# Tuning a minibinder against a bacterial Smr domain-containing protein

The target, a bacterial Smr domain-containing protein or one domain of it: MKGASWESPEISPPSKILNIRKKRFEEAEDMLLNWLDDLDLHEIKKATVIHGKSGGVLREMTKKTLEKDKRVTDIKNHDEKGNASLGAMSFIMNSK

The starting 90-residue minibinder: LRRRRRRWRRRRRRRRNRFERFREILIRLLIRFEHEAASGGSEEIDQIQQELEQVVEEVESAADGDGDAEALYDRFREIFRELLRYLRAA

Computed backbone of the complex, before any changes:
Amino acid sequence: MKGASWESPEISPPSKILNIRKKRFEEAEDMLLNWLDDLDLHEIKKATVIHGKSGGVLREMTKKTLEKDKRVTDIKNHDEKGNASLGAMSFIMNSK
Amino acid sequence: LRRRRRRWRRRRRRRRNRFERFREILIRLLIRFEHEAASGGSEEIDQIQQELEQVVEEVESAADGDGDAEALYDRFREIFRELLRYLRAA
């Protein structure tokens, strides 16, 4: 039969968009790292981080984190709609 | 020296938190599969349950920072994805 939704957050797929604007540095970094694992676990290929433009601290953290991750390719300064953006980064998740 | 210690401790804490999160996921999955196995599981479910029990033991061993974290993640991912495929097919 059709299974229950299970409602367990660990089994539900993550959003393809992560918004870390206005988060403290350590919280934003933890959110991003956990989310990348969730994307990989759920086989989500295309995703976007909204980090904002203010100060550049979250933008630089996002860039470094994505560049360091072996699963991540094709990093672009694009928003979730595919438009060029200084406040967001889009990328492709690839399993090896 | 003090800055290096802070980064080292922060990195160790993150690795521990990452695998503690995975451990919680695996335990919940194991409980769910034990429930389904008791309800008349298949040979496939029994094999998944056995693999989950082995991975939980390895996660507990690696939580203290020893072992190959990348290999453990890969095993967790494989079992998690297998579970998802099974649940979606049911």

The target site includes an acidic helical stretch (E26, E29, D30, D37, D38, D40), the neighboring L41, H42 and E43, and a loop carrying E10 and I11. The binder meets it with helices 1 and 3. All structures and outcomes here come from computed models of the interface, not from measurement.

Each step alters the running best, initially the starting design. Changes are always to binder residues.

## Step 1

Q: R28 on helix 1 forms a salt bridge with target E10. Y73 on helix 3 rests against target D37 and D40 and hydrogen-bonds to D40 and R71. What do R28L and Y73I do together?

A: Predicted affinity falls sharply, and no reliable binding pose emerges. Aliphatic side chains cannot supply those polar bonds, which may explain the loss, though either change could be responsible.

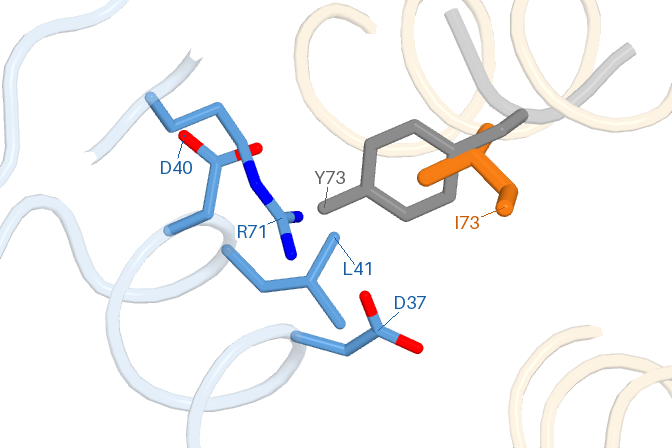
Y73I overlaid on the earlier pose, with the old side chain gray, the new one orange, and target D37, D40, L41 and R71 blue. Each close-up shows one of several predicted models, with close polar atoms joined by dashes; the discussion ignores those that don't recur across predictions.

## Step 2

Q: F80 on helix 3 lies against target L41 and H42. How does F80W fare?

A: It is predicted to be deleterious. Tryptophan keeps these partners and also reaches target E10, so the contacts alone do not explain the loss. The larger ring may fit less comfortably.

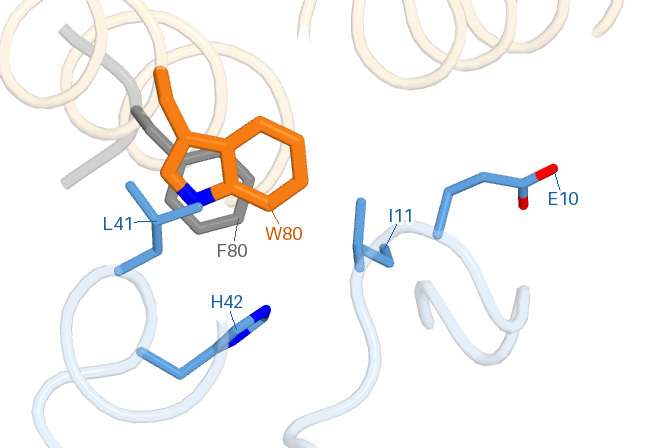
F80W with target E10, I11, L41 and H42.

## Step 3

Q: What if F80M replaces the same ring, beside target L41 and H42, with a flexible chain?

A: The variant is expected to be a weaker binder. M80 keeps target L41 but loses H42, which binder L84 and R88 now contact. Since tryptophan also falls short, phenylalanine's particular size and shape seem to suit this spot.

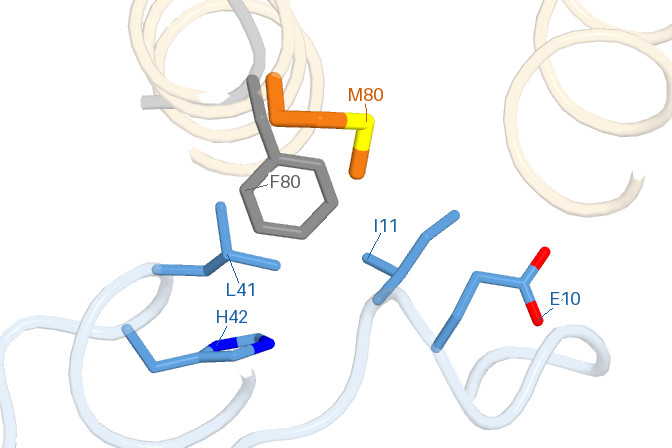
F80M with target E10, I11, L41 and H42.

## Step 4

Q: R21 on helix 1 touches target N34 and pairs with D38, while binder F80 covers target L41 and H42. What follows from R21N with F80S?

A: There is a large predicted loss. The binder adopts a different pose, where N21 only grazes target S8 and S80 touches target L41. Removing a charge pair and a nonpolar ring together probably unsettles the original arrangement.

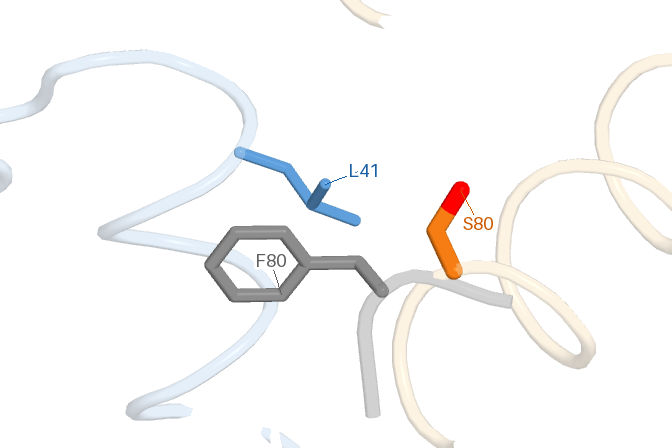
F80S beside target L41, with the old binder overlaid on the variant's pose.

## Step 5

Q: L29 on helix 1 sits against I11 in the target loop. What is the effect of L29V?

A: It is predicted to diminish binding greatly. V29 loses target I11 and merely brushes E10. Valine is still hydrophobic, but it is a carbon shorter and apparently cannot span the gap.

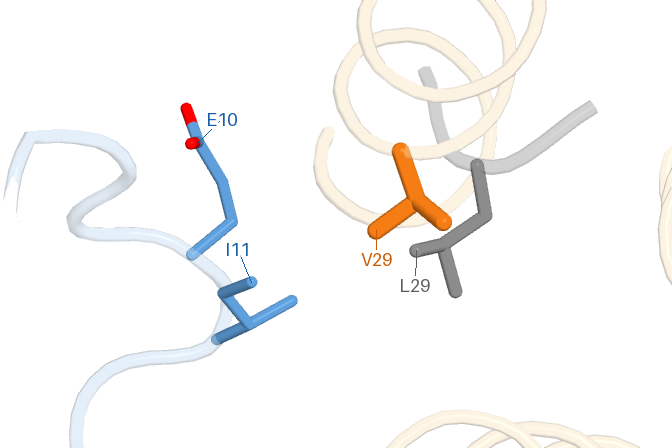
L29V with target E10 and I11.

## Step 6

Q: E36 on helix 1 has no stable target contact. R81 on helix 3 forms salt bridges with target D40 and E43 and hydrogen-bonds to S95 and the D40 backbone. How do E36D and R81I fare?

A: The pair is predicted to be neutral and is not kept. I81 lies against target E43, and binder R77 adds packing against target D40. The polar bonds of R81 thus appear replaceable here, perhaps because R77 still engages that aspartate.

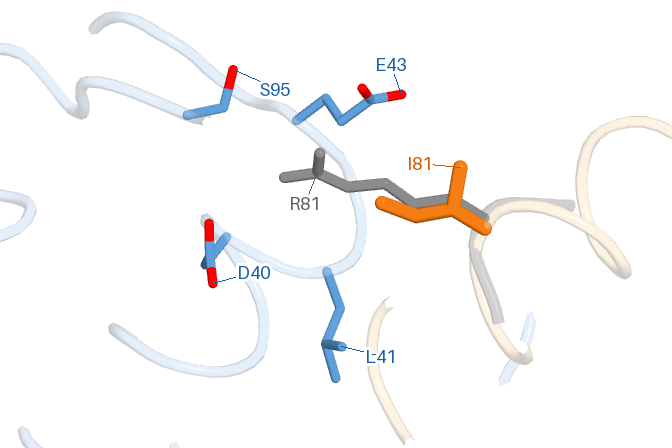
R81I with target D40, L41, E43 and S95.

## Step 7

Q: R18 on helix 1 pairs with target D37 but lies near the like charge of target R71. What does R18Y do?

A: Predicted affinity falls. Y18 hydrogen-bonds to target D37, and binder Y73 gains a bond to that residue's backbone, while binder F22 loses contact with it. The salt bridge seems to be worth more than relief from the nearby positive charge.

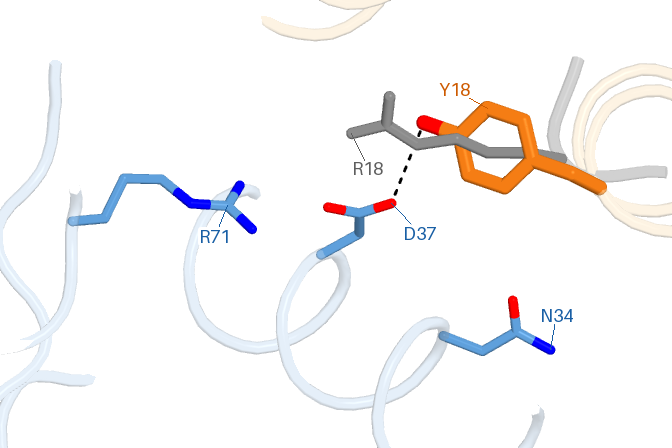
R18Y with target N34, D37 and R71.

## Step 8

Q: F22 on helix 1 touches target D37, and L84 on helix 3 touches target I11. What comes of F22Y with L84I?

A: The combination is predicted to be deleterious. Y22 hydrogen-bonds to target D37, and I84 still meets target I11. These contacts offer no clear reason for the loss, and neither change is isolated.

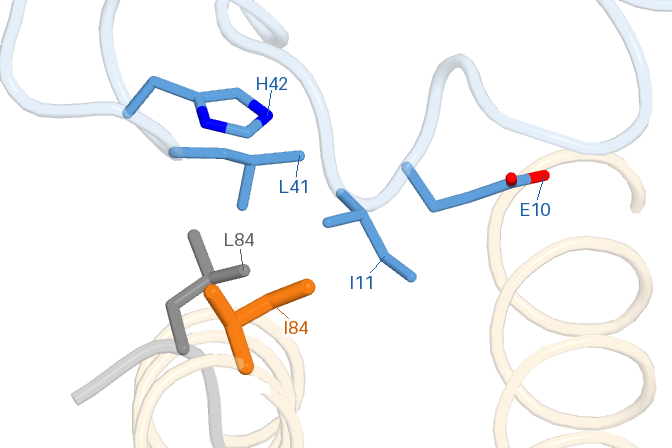
L84I with target E10, I11, L41 and H42.

## Step 9

Q: Binder R18 forms its salt bridge with target D37, and E70 on helix 3 grazes target K70. How does the design respond to R18L and E70N?

A: It is expected to be a much weaker binder. L18 rests against target D37, and N70 has no lasting contact. Binder L84 gains target W6, but binder R14 loses its packing against target E29 and its salt bridge to D30. As in step 7, taking a positive partner from target D37 is a plausible cause, although E70N may contribute.

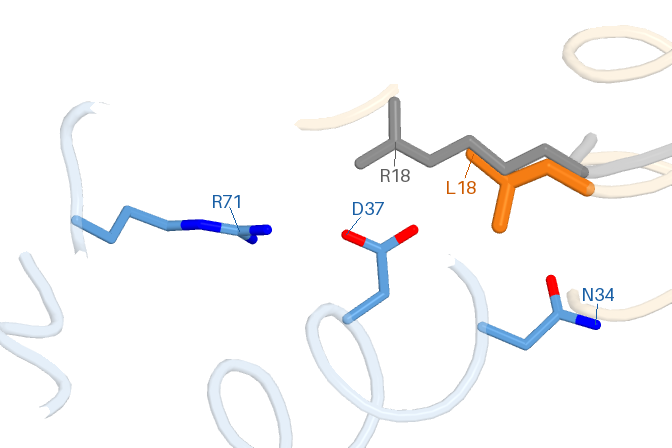
R18L with target N34, D37 and R71.

## Step 10

Q: I25 on helix 1 leans on target E10. What happens with I25N?

A: Predicted affinity falls steeply. N25 makes only faint contact with target E10. Glutamate has a nonpolar stem beneath its charged tip, and isoleucine probably covers that stem better than a polar amide can.

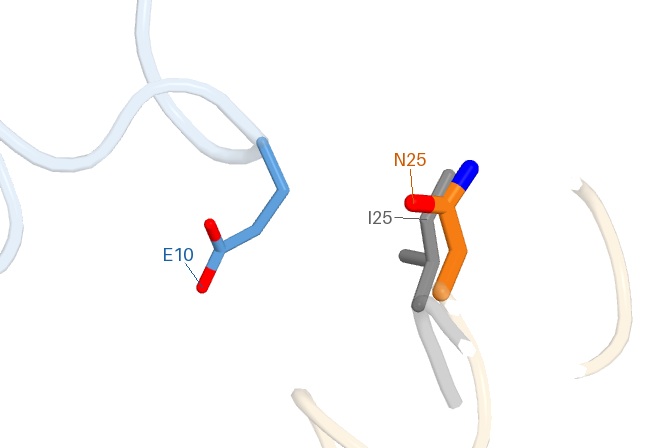
I25N beside target E10.

## Step 11

Q: Binder R10 forms a salt bridge with target E29, binder R18 with target D37, and binder R81 with target D40 and E43. What do R10K, R18N and R81E do?

A: They are predicted to be strongly deleterious, and the binder cannot be placed with confidence. Lysine preserves its position's charge, but N18 removes one and E81 would put an acid among target acids. Poorer charge matching is a likely cause, with the individual shares unknown.

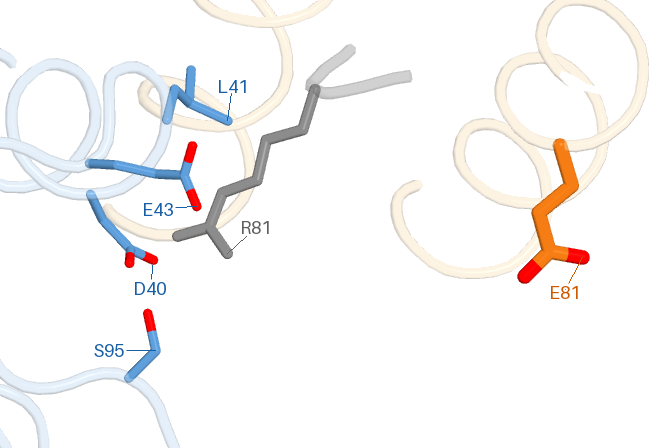
R81E overlaid on the earlier pose, with target D40, L41, E43 and S95.

## Step 12

Q: Binder I25 touches target E10. On helix 3, F76 meets target L41 and R88 brushes target H42. What is the result of I25V, F76L and R88F?

A: The predicted loss is large, and the pose is too uncertain to assign contacts. Smaller side chains at 25 and 76 may leave gaps in the interface, though an effect of R88F cannot be excluded.

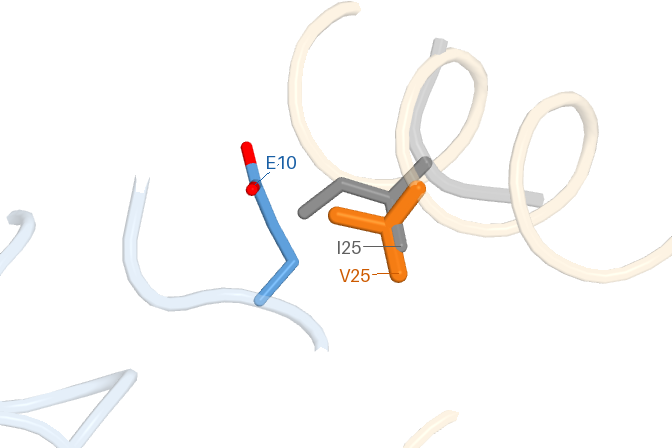
I25V beside target E10.

## Step 13

Q: Binder R21 lies against target N34 and forms a salt bridge with D38. How does R21H fare?

A: It is predicted to boost binding and becomes the running best. H21 rests against target N34 and D38 and hydrogen-bonds to D38. Binder Y73 gains a bond to the target D37 backbone, while binder R14 loses its salt bridge to target D30. The compact ring may combine packing and hydrogen bonding better than flexible arginine does.

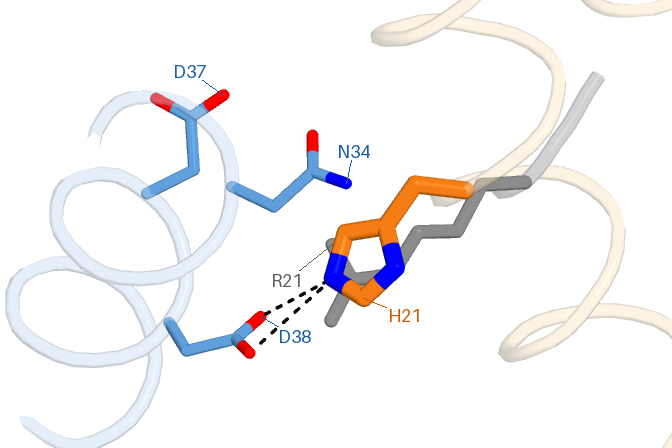
R21H with target N34, D37 and D38.

## Step 14

Q: In the design now carrying H21, E24 on helix 1 has no persistent target partner. What does E24R do?

A: It is predicted to be neutral, so the running best stands. R24 only skims target E10, while packing is lost between binder Y73 and target D40, and between binder L84 and target I11. A complementary charge seems to add little with so glancing a contact.

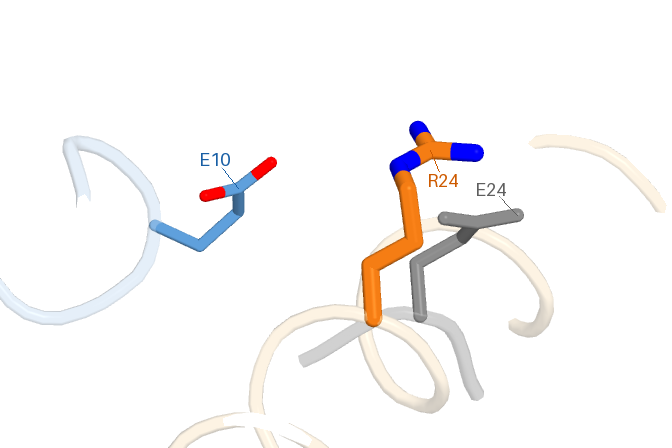
E24R beside target E10.

## Step 15

Q: R32 on helix 1 now just grazes target I11. R77 on helix 3 pairs with target D40 and rests on L41. What follows from R32E with R77K?

A: Predicted affinity falls. E32 lies against target W6 and I11, and K77 keeps the arginine's contacts. Target I11 trades binder L84 for F80, target W6 gains binder L87, and target D37 loses binder F22. Binder E24 also comes close to target E10. That repulsion or the altered packing may be the cost, but it cannot be pinned on either change.

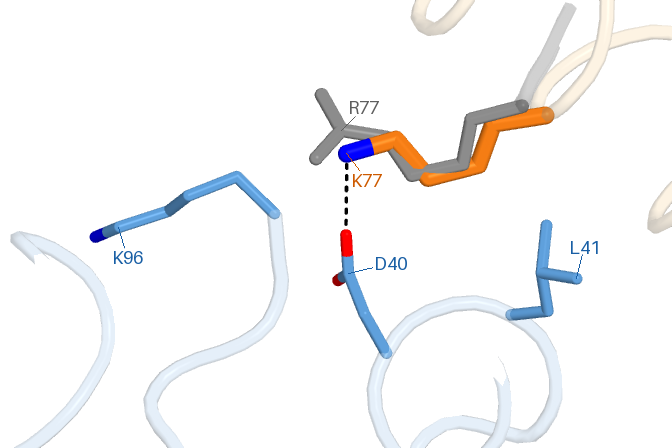
R77K with target D40, L41 and K96.

## Step 16

Q: On helix 1, N17 lightly touches target D30 and N34, E24 has no regular partner, and R32 brushes target I11. What do N17S, E24R and R32E do together?

A: They are predicted to be beneficial, and all join H21 in the running best. S17 still only grazes target D30 and N34, and R24 skims target E10. E32 touches and hydrogen-bonds to target S5, while binder R28 gains packing against target S8 and I11.

A closer fit to the loop may explain the gain, and R24 removes the acid that approaches target E10 in step 15. Since E24R alone is neutral and the others are never tried singly, the credit belongs to the combination.

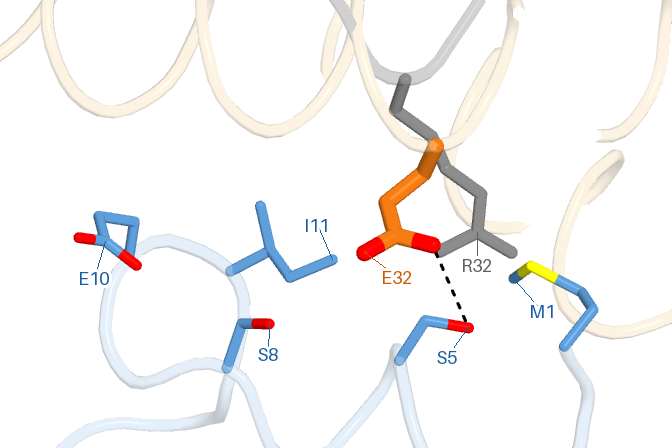
R32E with target M1, S5, S8, E10 and I11.

## Step 17

Q: In this running best, R14 on helix 1 pairs with target D30, touches L33 and hydrogen-bonds to N34. Binder F22 rests against target D37. How do R14I and F22W fare?

A: Predicted affinity rises, and both changes are carried forward. I14 keeps only the contact with target L33, and W22 hydrogen-bonds to target D37. Binder R10 now sits near the like charge of target K68. A nonpolar match to leucine, an indole NH offered to aspartate, or both may outweigh the lost polar bonds.

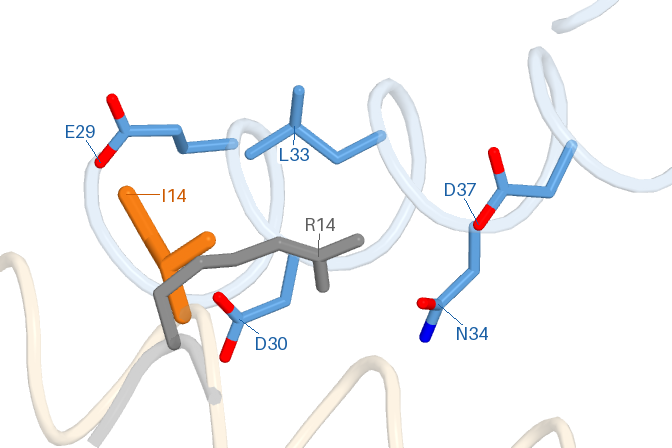
R14I with target E29, D30, L33, N34 and D37.

## Step 18

Q: Binder L29 lies against target I11, while E78 on helix 3 has no stable target contact. What is the effect of L29R with E78Y?

A: The variant is expected to be a far weaker binder and is set aside. R29 still touches target I11, and Y78 finds no steady partner. However, binder I25 loses target E10, and binder R28 loses its salt bridge to target E10 and its packing against I11. A long, charged side chain at 29 probably disturbs its neighbors' fit to the loop, though E78Y is not ruled out.

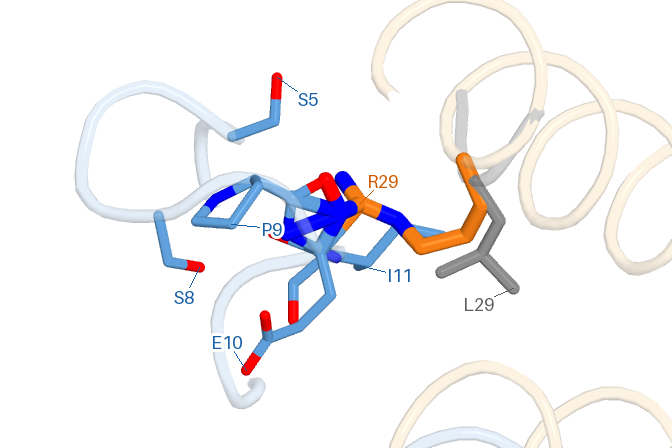
L29R with target S5, S8, P9, E10 and I11.

## What this target wants from a binder

The overall best is the design from step 17, carrying R14I, N17S, R21H, F22W, E24R and R32E. It is expected to be a much stronger binder than the start, and its interface is modelled with confidence.

Its sequence: LRRRRRRWRRRRRIRRSRFEHWRRILIRLLIEFEHEAASGGSEEIDQIQQELEQVVEEVESAADGDGDAEALYDRFREIFRELLRYLRAA

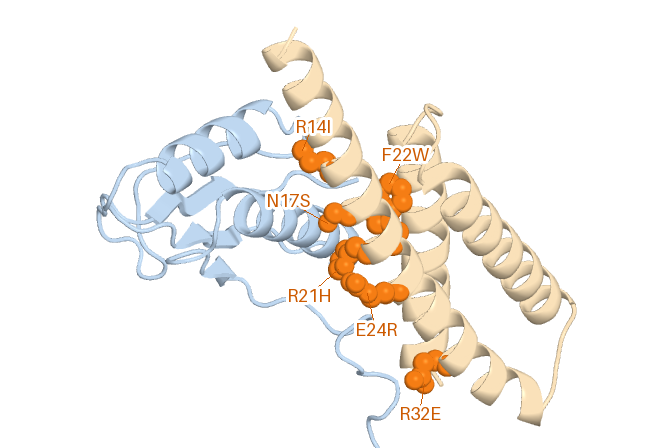
The final complex, with the target pale blue, the binder pale orange, and side chains that differ from the start as orange spheres.

Along the target's acidic helix, the predictions favor positive charges and hydrogen-bond donors. Binder R10 and R13 serve the patch of target E26, E29 and D30, binder R18 pairs with target D37, and binder Y73, R77 and R81 gather around target D40. Arginine is not needed everywhere. Histidine is preferred at 21, facing target N34 and D38, and is the only change with a predicted gain on its own, while 81 tolerates isoleucine alongside E36D. I14 and W22 are favored as a pair, and S17, R24 and E32 as a group.

At the target loop and around target L41 and H42, the predictions favor well-fitted nonpolar side chains. Binder I25 covers target E10, with binder R28 supplying the countercharge, and binder L29 reaches target I11. Binder F76 and F80 rest on target L41, with phenylalanine preferred at 80 over tryptophan or methionine.

The predictions argue against asparagine at 25, shortening 29 and giving up the charge at 18. Less directly, through combined changes, they also disfavor arginine at 29, an acid at 81, and aliphatic replacements for R28 and Y73.